# Editing a nanobody against a TIGR04076 family protein

Target, a TIGR04076 family protein from Bacillota: METEKCYDVKITILKKLKVEDIHKDYAKDNIPVICAKGQEGDEYISKNCEMPDKFCAGAWEGLKSKVALLASGGNSPYVKQDGTAIHSCNDGLHPVIYKLERIEA

Starting nanobody, numbered sequentially along the chain: QVQLQESGGGLVQPGGSLRLSCAASGLTDSILAMGWFRQAPGKEREFVAMIRTGSGRTDYADSVKGRFTISRDNGKNTVYLQMDSLKPEDTAVYYCAARVFIDVNPKKIKLIFSWGQGTQVTVSS

Computed backbone of the complex, before any changes:
Amino acid sequence: METEKCYDVKITILKKLKVEDIHKDYAKDNIPVICAKGQEGDEYISKNCEMPDKFCAGAWEGLKSKVALLASGGNSPYVKQDGTAIHSCNDGLHPVIYKLERIEA
Amino acid sequence: QVQLQESGGGLVQPGGSLRLSCAASGLTDSILAMGWFRQAPGKEREFVAMIRTGSGRTDYADSVKGRFTISRDNGKNTVYLQMDSLKPEDTAVYYCAARVFIDVNPKKIKLIFSWGQGTQVTVSS
Repeated sequence: METEKCYDVKITILKKLKVEDIHKDYAKDNIPVICAKGQEGDEYISKNCEMPDKFCAGAWEGLKSKVALLASGGNSPYVKQDGTAIHSCNDGLHPVIYKLERIEA
Repeated sequence: QVQLQESGGGLVQPGGSLRLSCAASGLTDSILAMGWFRQAPGKEREFVAMIRTGSGRTDYADSVKGRFTISRDNGKNTVYLQMDSLKPEDTAVYYCAARVFIDVNPKKIKLIFSWGQGTQVTVSS
């Protein structure tokens, strides 16, 4: 029964954002304006609901419930295409936008 | 933890109707879907219906399509199973189920079912 399946989920870095006014006002001097981890277009695979190798632990903490949604066969209520979700990491000083895609094969 | 409380079971004649309710409490933000399974004496627990919390998509077992309708209240963690055109074959204990995620460790989540205690539905003359 498909309600018991746990799908793999691909995670792609779509966009690294600058929040320059907030960063200027609040970040310590050694904190970069843009996230230093990974590059736009980098892909990771969450297999069996595990954090991918070399994936940012902070980003995983913000994304794992959305990975669970897709892994369960569910779909985002906000995104056009079934099996796809768009979310950010939890970092407010250099946010990253991720695409999550259920792998159904 | 997620706790599930069913209500609405009972005795009904063939062709009749019943409405089951299930309210979820606890860590309800972890719920991905809610629905019902059923178990008749001497048989395996079988899927009946499920509704996904995000999209609202519903799925039904073939044996109940067209007769049973699952729904949920707006933004609440309560689901309903409207059972129409009931048959003696529908006699079973009906269990509310929630598909939930749990943290196993900082790097891993697990998908499980949480179960209610069950409510008896008996369809008999």

Every structure and binding outcome described here is computed rather than measured.

## L32I

L32I is expected to be a much weaker binder than the starting design. In CDR1, the binder's L32 rests against A68 and L69 of a target helix. Isoleucine is equally hydrophobic but branches closer to the backbone, which may spoil the fit. The candidate cannot be placed reliably on the target, so that remains an inference.

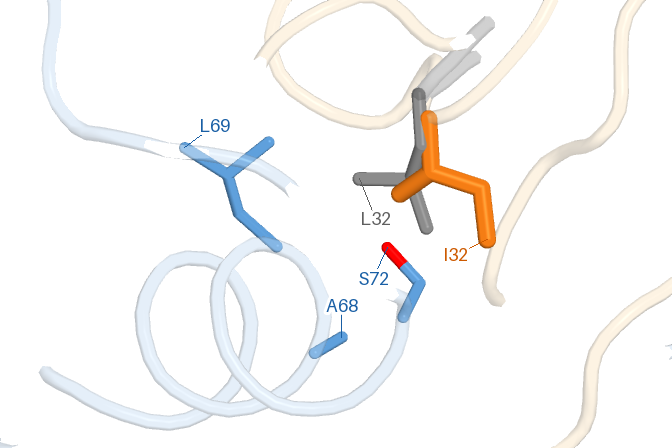
L32I beside target A68, L69 and S72, with the old side chain gray, the new one orange and target residues blue. Dashes in these pictures mark polar contacts in a single prediction; the description keeps to bonds found in a majority of the models.

## L32R + R99K

Computed binding falls sharply with L32R + R99K. One edit brings a charge to the nonpolar helix patch. The other shortens CDR3's R99, which hydrogen-bonds to the backbone of target T3 and lies against E4. No dependable complex emerges, and either edit could be responsible.

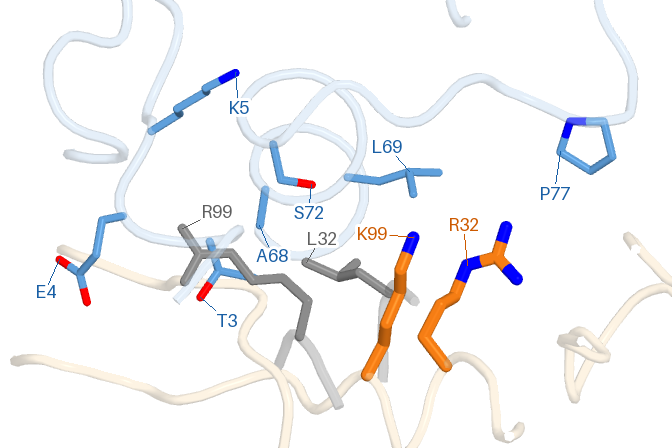
L32R + R99K near target T3, E4, A68 and L69.

## S55D + D59K

S55D + D59K is predicted to bind better. In CDR2, S55 only grazes target N75, whereas aspartate sits against it and forms a hydrogen bond, despite the like charge of target D82 nearby. The binder's D59 has no lasting contact, but lysine makes a salt bridge with target E2. Binder L32 also gains contact with target S72. Either edit could supply the gain, and both are carried into the new running best.

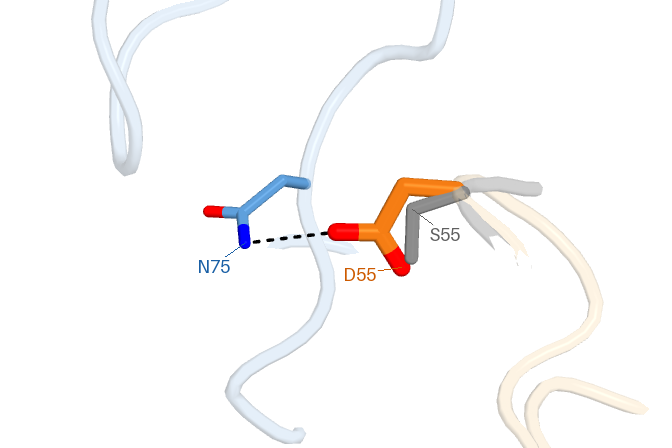
S55D beside target N75.

## L32D

L32D brings a large predicted loss, with no trustworthy placement on the target. The binder's leucine covers target A68, L69 and S72. A short, charged aspartate is probably a poor substitute, since burying it means stripping away water with little in return.

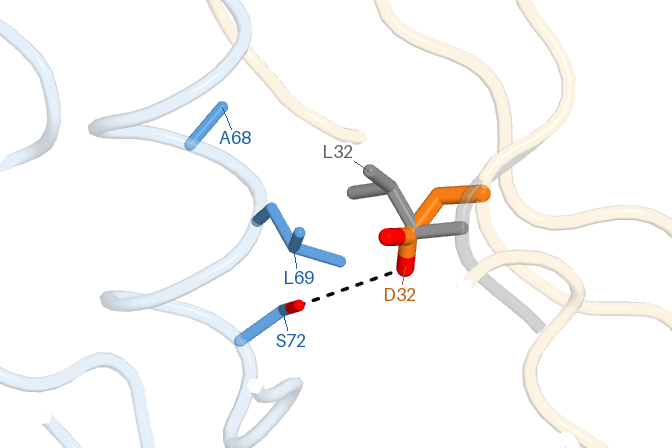
L32D beside target A68, L69 and S72.

## R99N

R99N leaves computed binding about unchanged and is not kept. In the running best, the arginine lies along target E4 and hydrogen-bonds to its backbone. Asparagine merely brushes target E4 and S72, suggesting that the arginine's contacts add little overall.

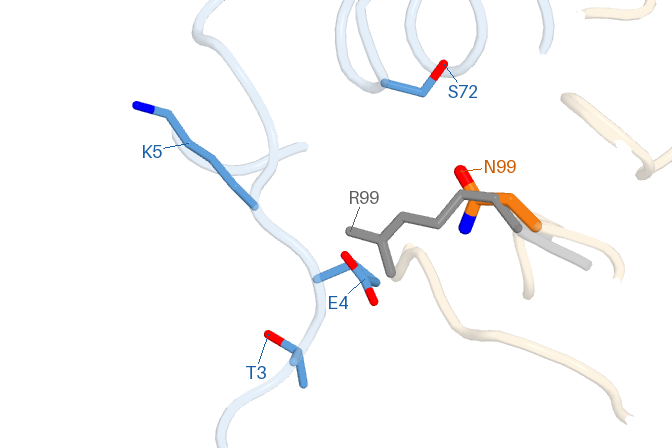
R99N near target T3, E4, K5 and S72.

## R57L + F113P

R57L + F113P is computed to be unfavorable. CDR2 loses the salt bridge from R57 to target D82. In CDR3, the F113 ring against target E4 gives way to a proline that scarcely reaches target M1. Binder L32 also leaves target S72. New contacts from binder F37 and R99 apparently fail to compensate, and the cost cannot be assigned to one edit.

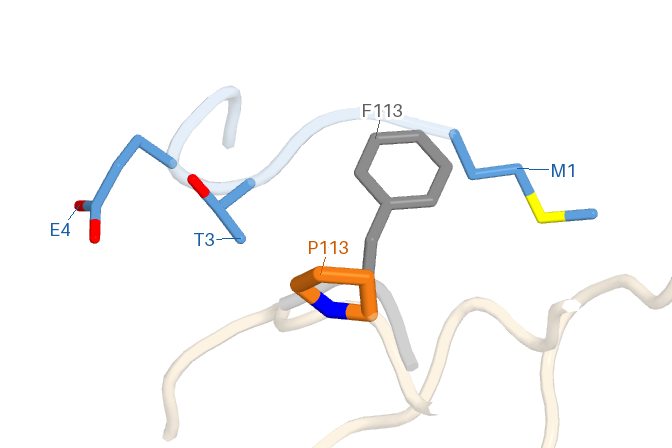
F113P near target M1, T3 and E4.

## K108F + L111Y

K108F + L111Y is expected to be a far weaker binder. In CDR3, K108 lies against the acidic target E50, while L111 nestles among target C6, C49, A68, A71 and S72. Phenylalanine removes a complementary charge, and tyrosine may be too large for the leucine's niche. Without a reliable predicted complex, neither explanation can be confirmed.

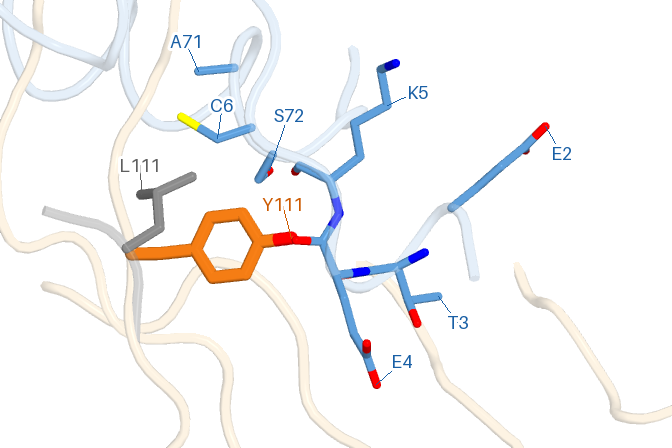
L111Y, laid onto the earlier design's pose, near target C6, A71 and S72.

## K107Y + K108R

Computed binding goes down with K107Y + K108R. Tyrosine preserves CDR3's backbone hydrogen bond and side-on contact with target M51, and arginine adds a salt bridge to target E50. Elsewhere, binder F113 gains target T3 while binder L32 loses target S72. These contacts do not readily explain the decline, and an added salt bridge evidently guarantees nothing.

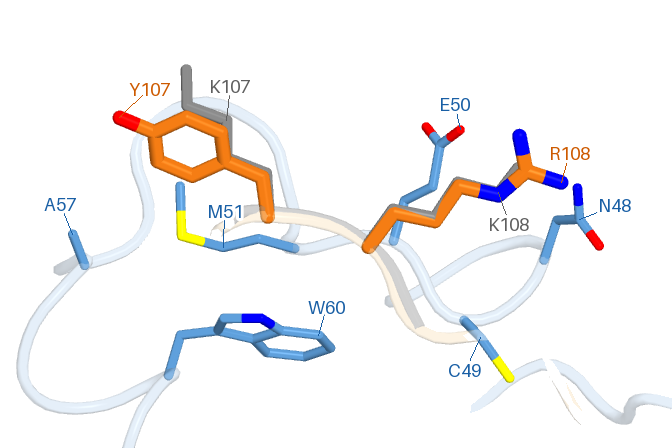
K107Y + K108R near target E50, M51 and W60.

## D55T + K107V

D55T + K107V is predicted to bind much worse. Threonine touches target N75 and P77 but lacks the aspartate's hydrogen bond, while valine retains the lysine's contacts with target M51. Binder R52 gains a hydrogen bond to target S72, but binder L32 loses both A68 and S72. That looser hold on the helix may matter, though neither edit is isolated.

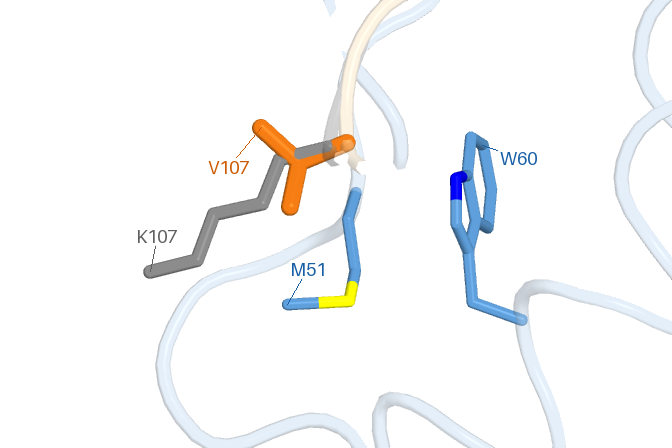
K107V near target M51 and W60.

## G54L + R57Y

The pair G54L + R57Y gives a predicted loss. Leucine reaches target L69 and P77, which CDR2's glycine only skims, but tyrosine gives up the salt bridge to target D82. Binder L32 also loses target L69 and S72, and binder D55 loses its hydrogen bond to target N75. The added bulk may displace existing contacts.

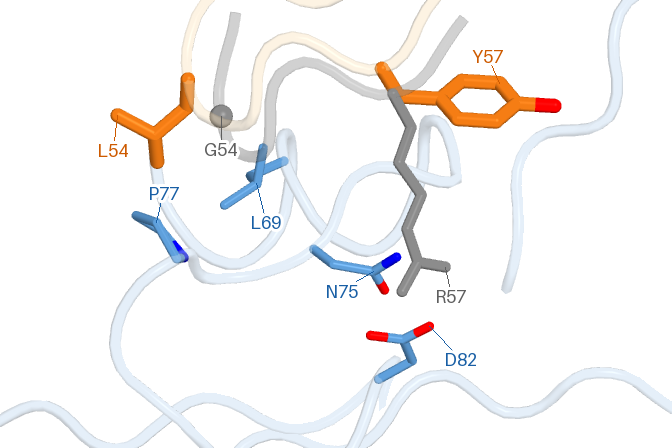
G54L + R57Y near target L69, N75, P77 and D82.

## G54R + D55S

With G54R + D55S, predicted binding holds roughly level, and the running best stands. Arginine leans on target P77, while serine gives up the hydrogen bond to target N75. Binder R52 gains a hydrogen bond to target S72 as binder L32 loses touch with it. Gains and losses may cancel, but position 54 can evidently hold a large side chain in this setting.

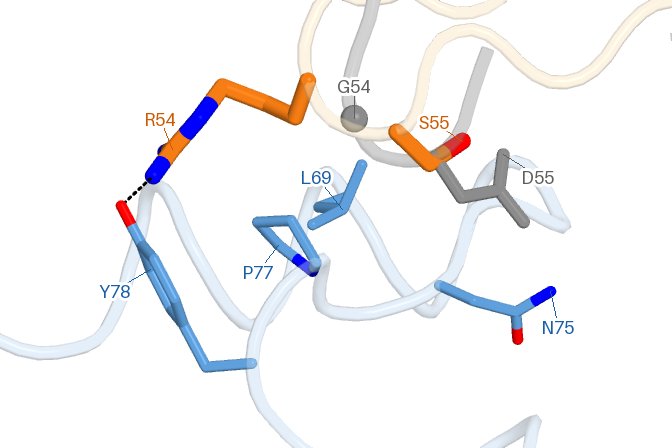
G54R + D55S near target L69, N75 and P77.

## R52W

R52W is computed to be favorable and becomes the running best. CDR2's arginine already hydrogen-bonds to the backbone of target S72 and covers G73 and G74. Tryptophan keeps these contacts and adds a further hydrogen bond and close contact with S72. Glycines leave backbone exposed, which plausibly suits a broad, flat ring.

The binder's neighboring residues adjust too. D55 gains a backbone hydrogen bond with target N75, and R57 trades its salt bridge with target D82 for a hydrogen bond to the G73 backbone, near the positive R102. That salt bridge therefore seems dispensable.

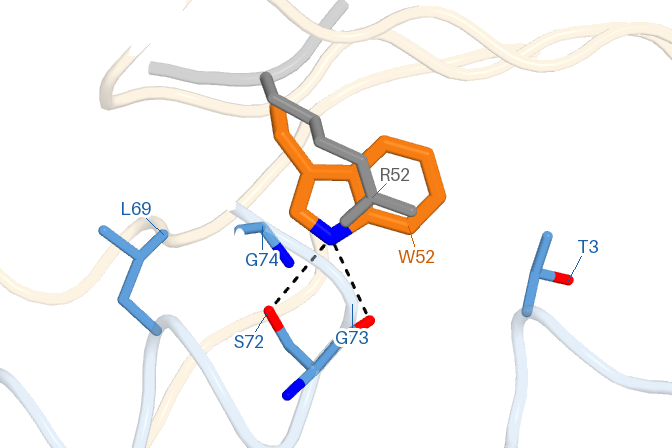
R52W beside target S72, G73 and G74.

## K59R

K59R makes no clear difference to computed binding and is not adopted. Both side chains form a salt bridge with target E2, so positive charge probably matters more here than shape.

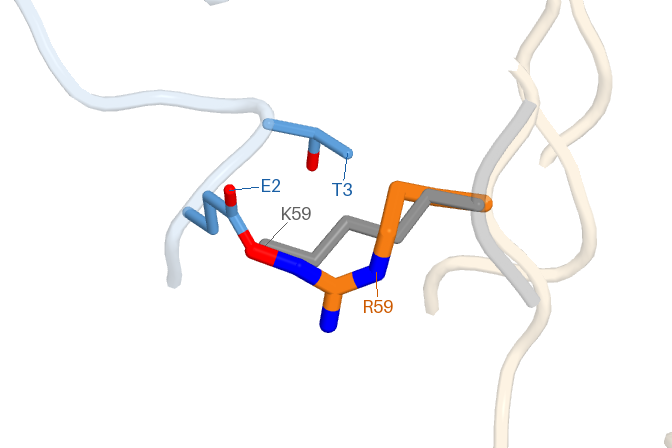
K59R near target E2 and T3.

## R57K + I109L

R57K + I109L is expected to be a stronger binder, and both edits join the running best. Lysine keeps the hydrogen bond to the backbone of target G73 and remains near R102. In CDR3, leucine retains the backbone hydrogen bond with target C49 and contact with K64, but loses isoleucine's close fit against C49 and A68. The contacts do not explain the gain or show which edit supplies it.

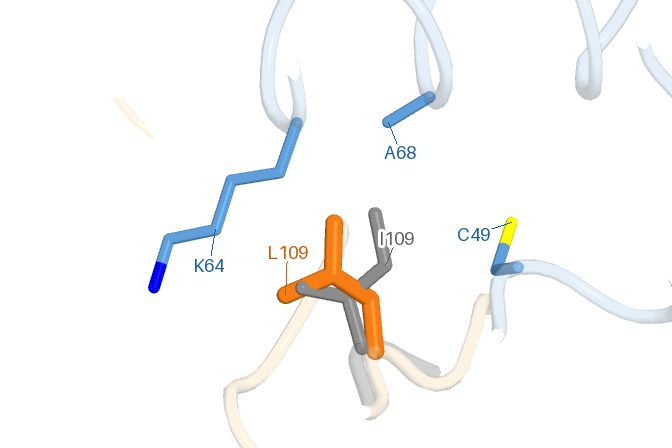
I109L near target C49, K64 and A68.

## W52Y + F101R

W52Y + F101R is predicted to bind worse. Tyrosine still covers target G73 and G74 and bonds to the S72 backbone, but lacks tryptophan's additional hydrogen bond to S72. Arginine touches target S65 and A68, as CDR3's phenylalanine does. Binder K57 loses its bond to target G73, and binder D103 loses its salt bridge with target K64. The smaller ring, the new charge or both may be at fault.

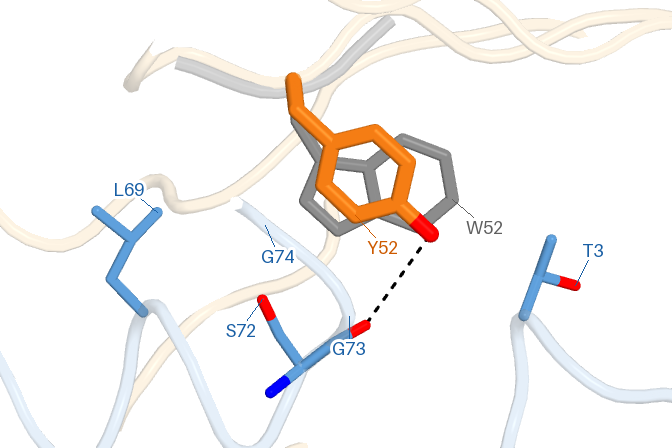
W52Y beside target S72, G73 and G74.

## L32S

L32S lowers computed binding. Serine keeps contact with target L69 but loses A68 and S72. Together with the isoleucine and aspartate results, this suggests that the helix patch favors both leucine's nonpolar surface and its particular shape.

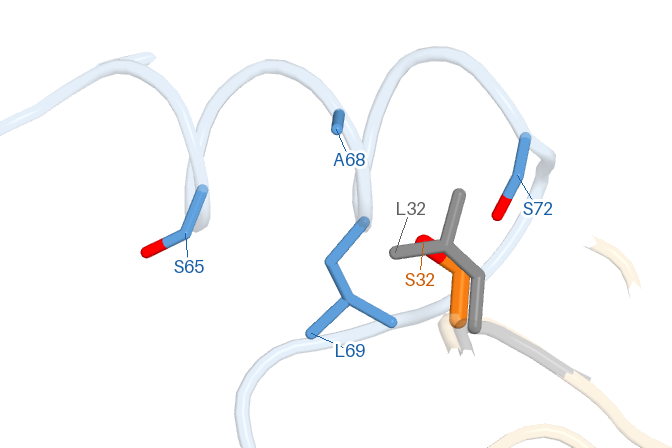
L32S near target A68, L69 and S72.

## N105T + F113Y

N105T + F113Y is computed to be roughly neutral and is set aside. CDR3's position 105 makes no persistent target contact with either side chain. Tyrosine exchanges phenylalanine's contact with target T3 and E4 for a hydrogen bond to the T3 backbone, while binder R99 loses its bond to the backbone of target K5. The trade appears even.

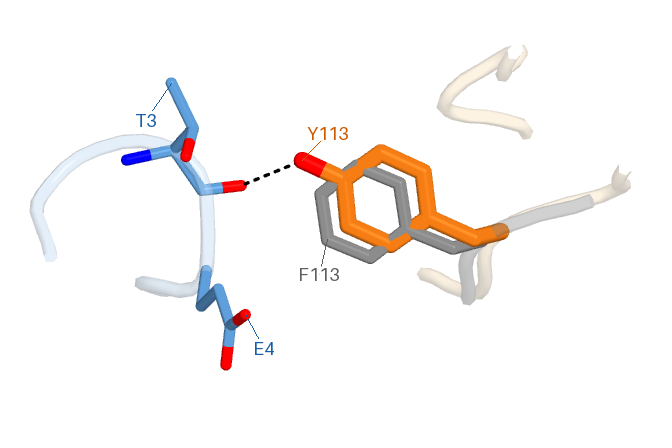
F113Y beside target T3 and E4.

## N105T

N105T alone brings neither a predicted gain nor a loss, and is not kept. Neither residue engages the target, which fits the result and suggests that F113Y is close to neutral as well.

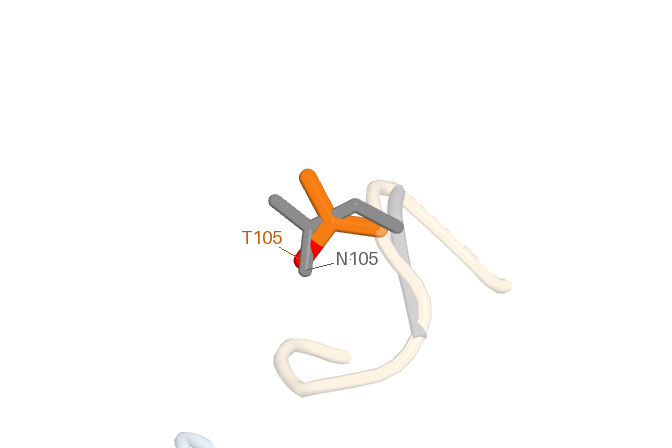
N105T, with no target residue close enough to be drawn.

## What this target wants from a binder

The overall best design carries R52W + S55D + R57K + D59K + I109L. It is predicted to bind far better than the start, with a confidently modelled interface.

Final sequence: QVQLQESGGGLVQPGGSLRLSCAASGLTDSILAMGWFRQAPGKEREFVAMIWTGDGKTKYADSVKGRFTISRDNGKNTVYLQMDSLKPEDTAVYYCAARVFIDVNPKKLKLIFSWGQGTQVTVSS

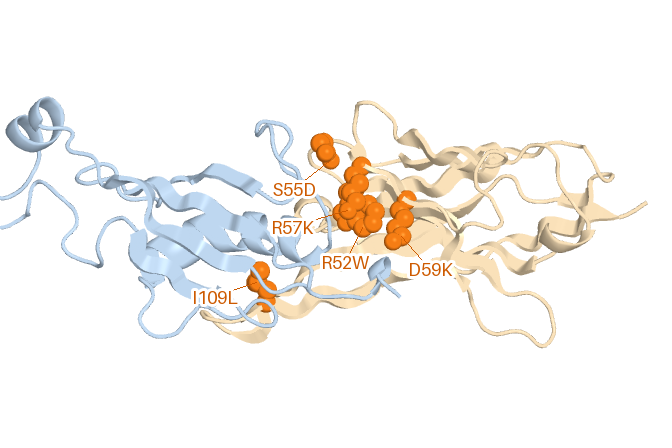
The final complex, with the target pale blue, the binder pale orange and side chains that differ from the start shown as orange spheres.

The predictions favor nonpolar cover for the target helix from K64 to S72. Leucine at binder position 32 has the strongest support, since every replacement tried there accompanies a predicted loss. Binder F101 and L111 also cover this helix, though they are only changed in pairs.

At target S72, G73 and G74, the predictions favor tryptophan at binder position 52, a flat ring that can also hydrogen-bond. Around it, the favored combination has binder D55 bonding to target N75, K57 reaching the G73 backbone, and lysine or arginine at 59 pairing with target E2.

CDR3 holds target M51 and C49 through the backbones of K107 and L109, with binder K108 beside target E50 and binder D103 paired with target K64. Binder F113 and framework residues F47 and M50 meet target T3. Binder positions 99 and 105 tolerate the small polar replacements tried alone.

The predictions argue against charged, small or differently branched residues at binder position 32. With less certainty, they also disfavor replacing the lysines at 107 and 108, an uncharged residue at 57, tyrosine at 111 and proline at 113, all of which appear only in paired edits.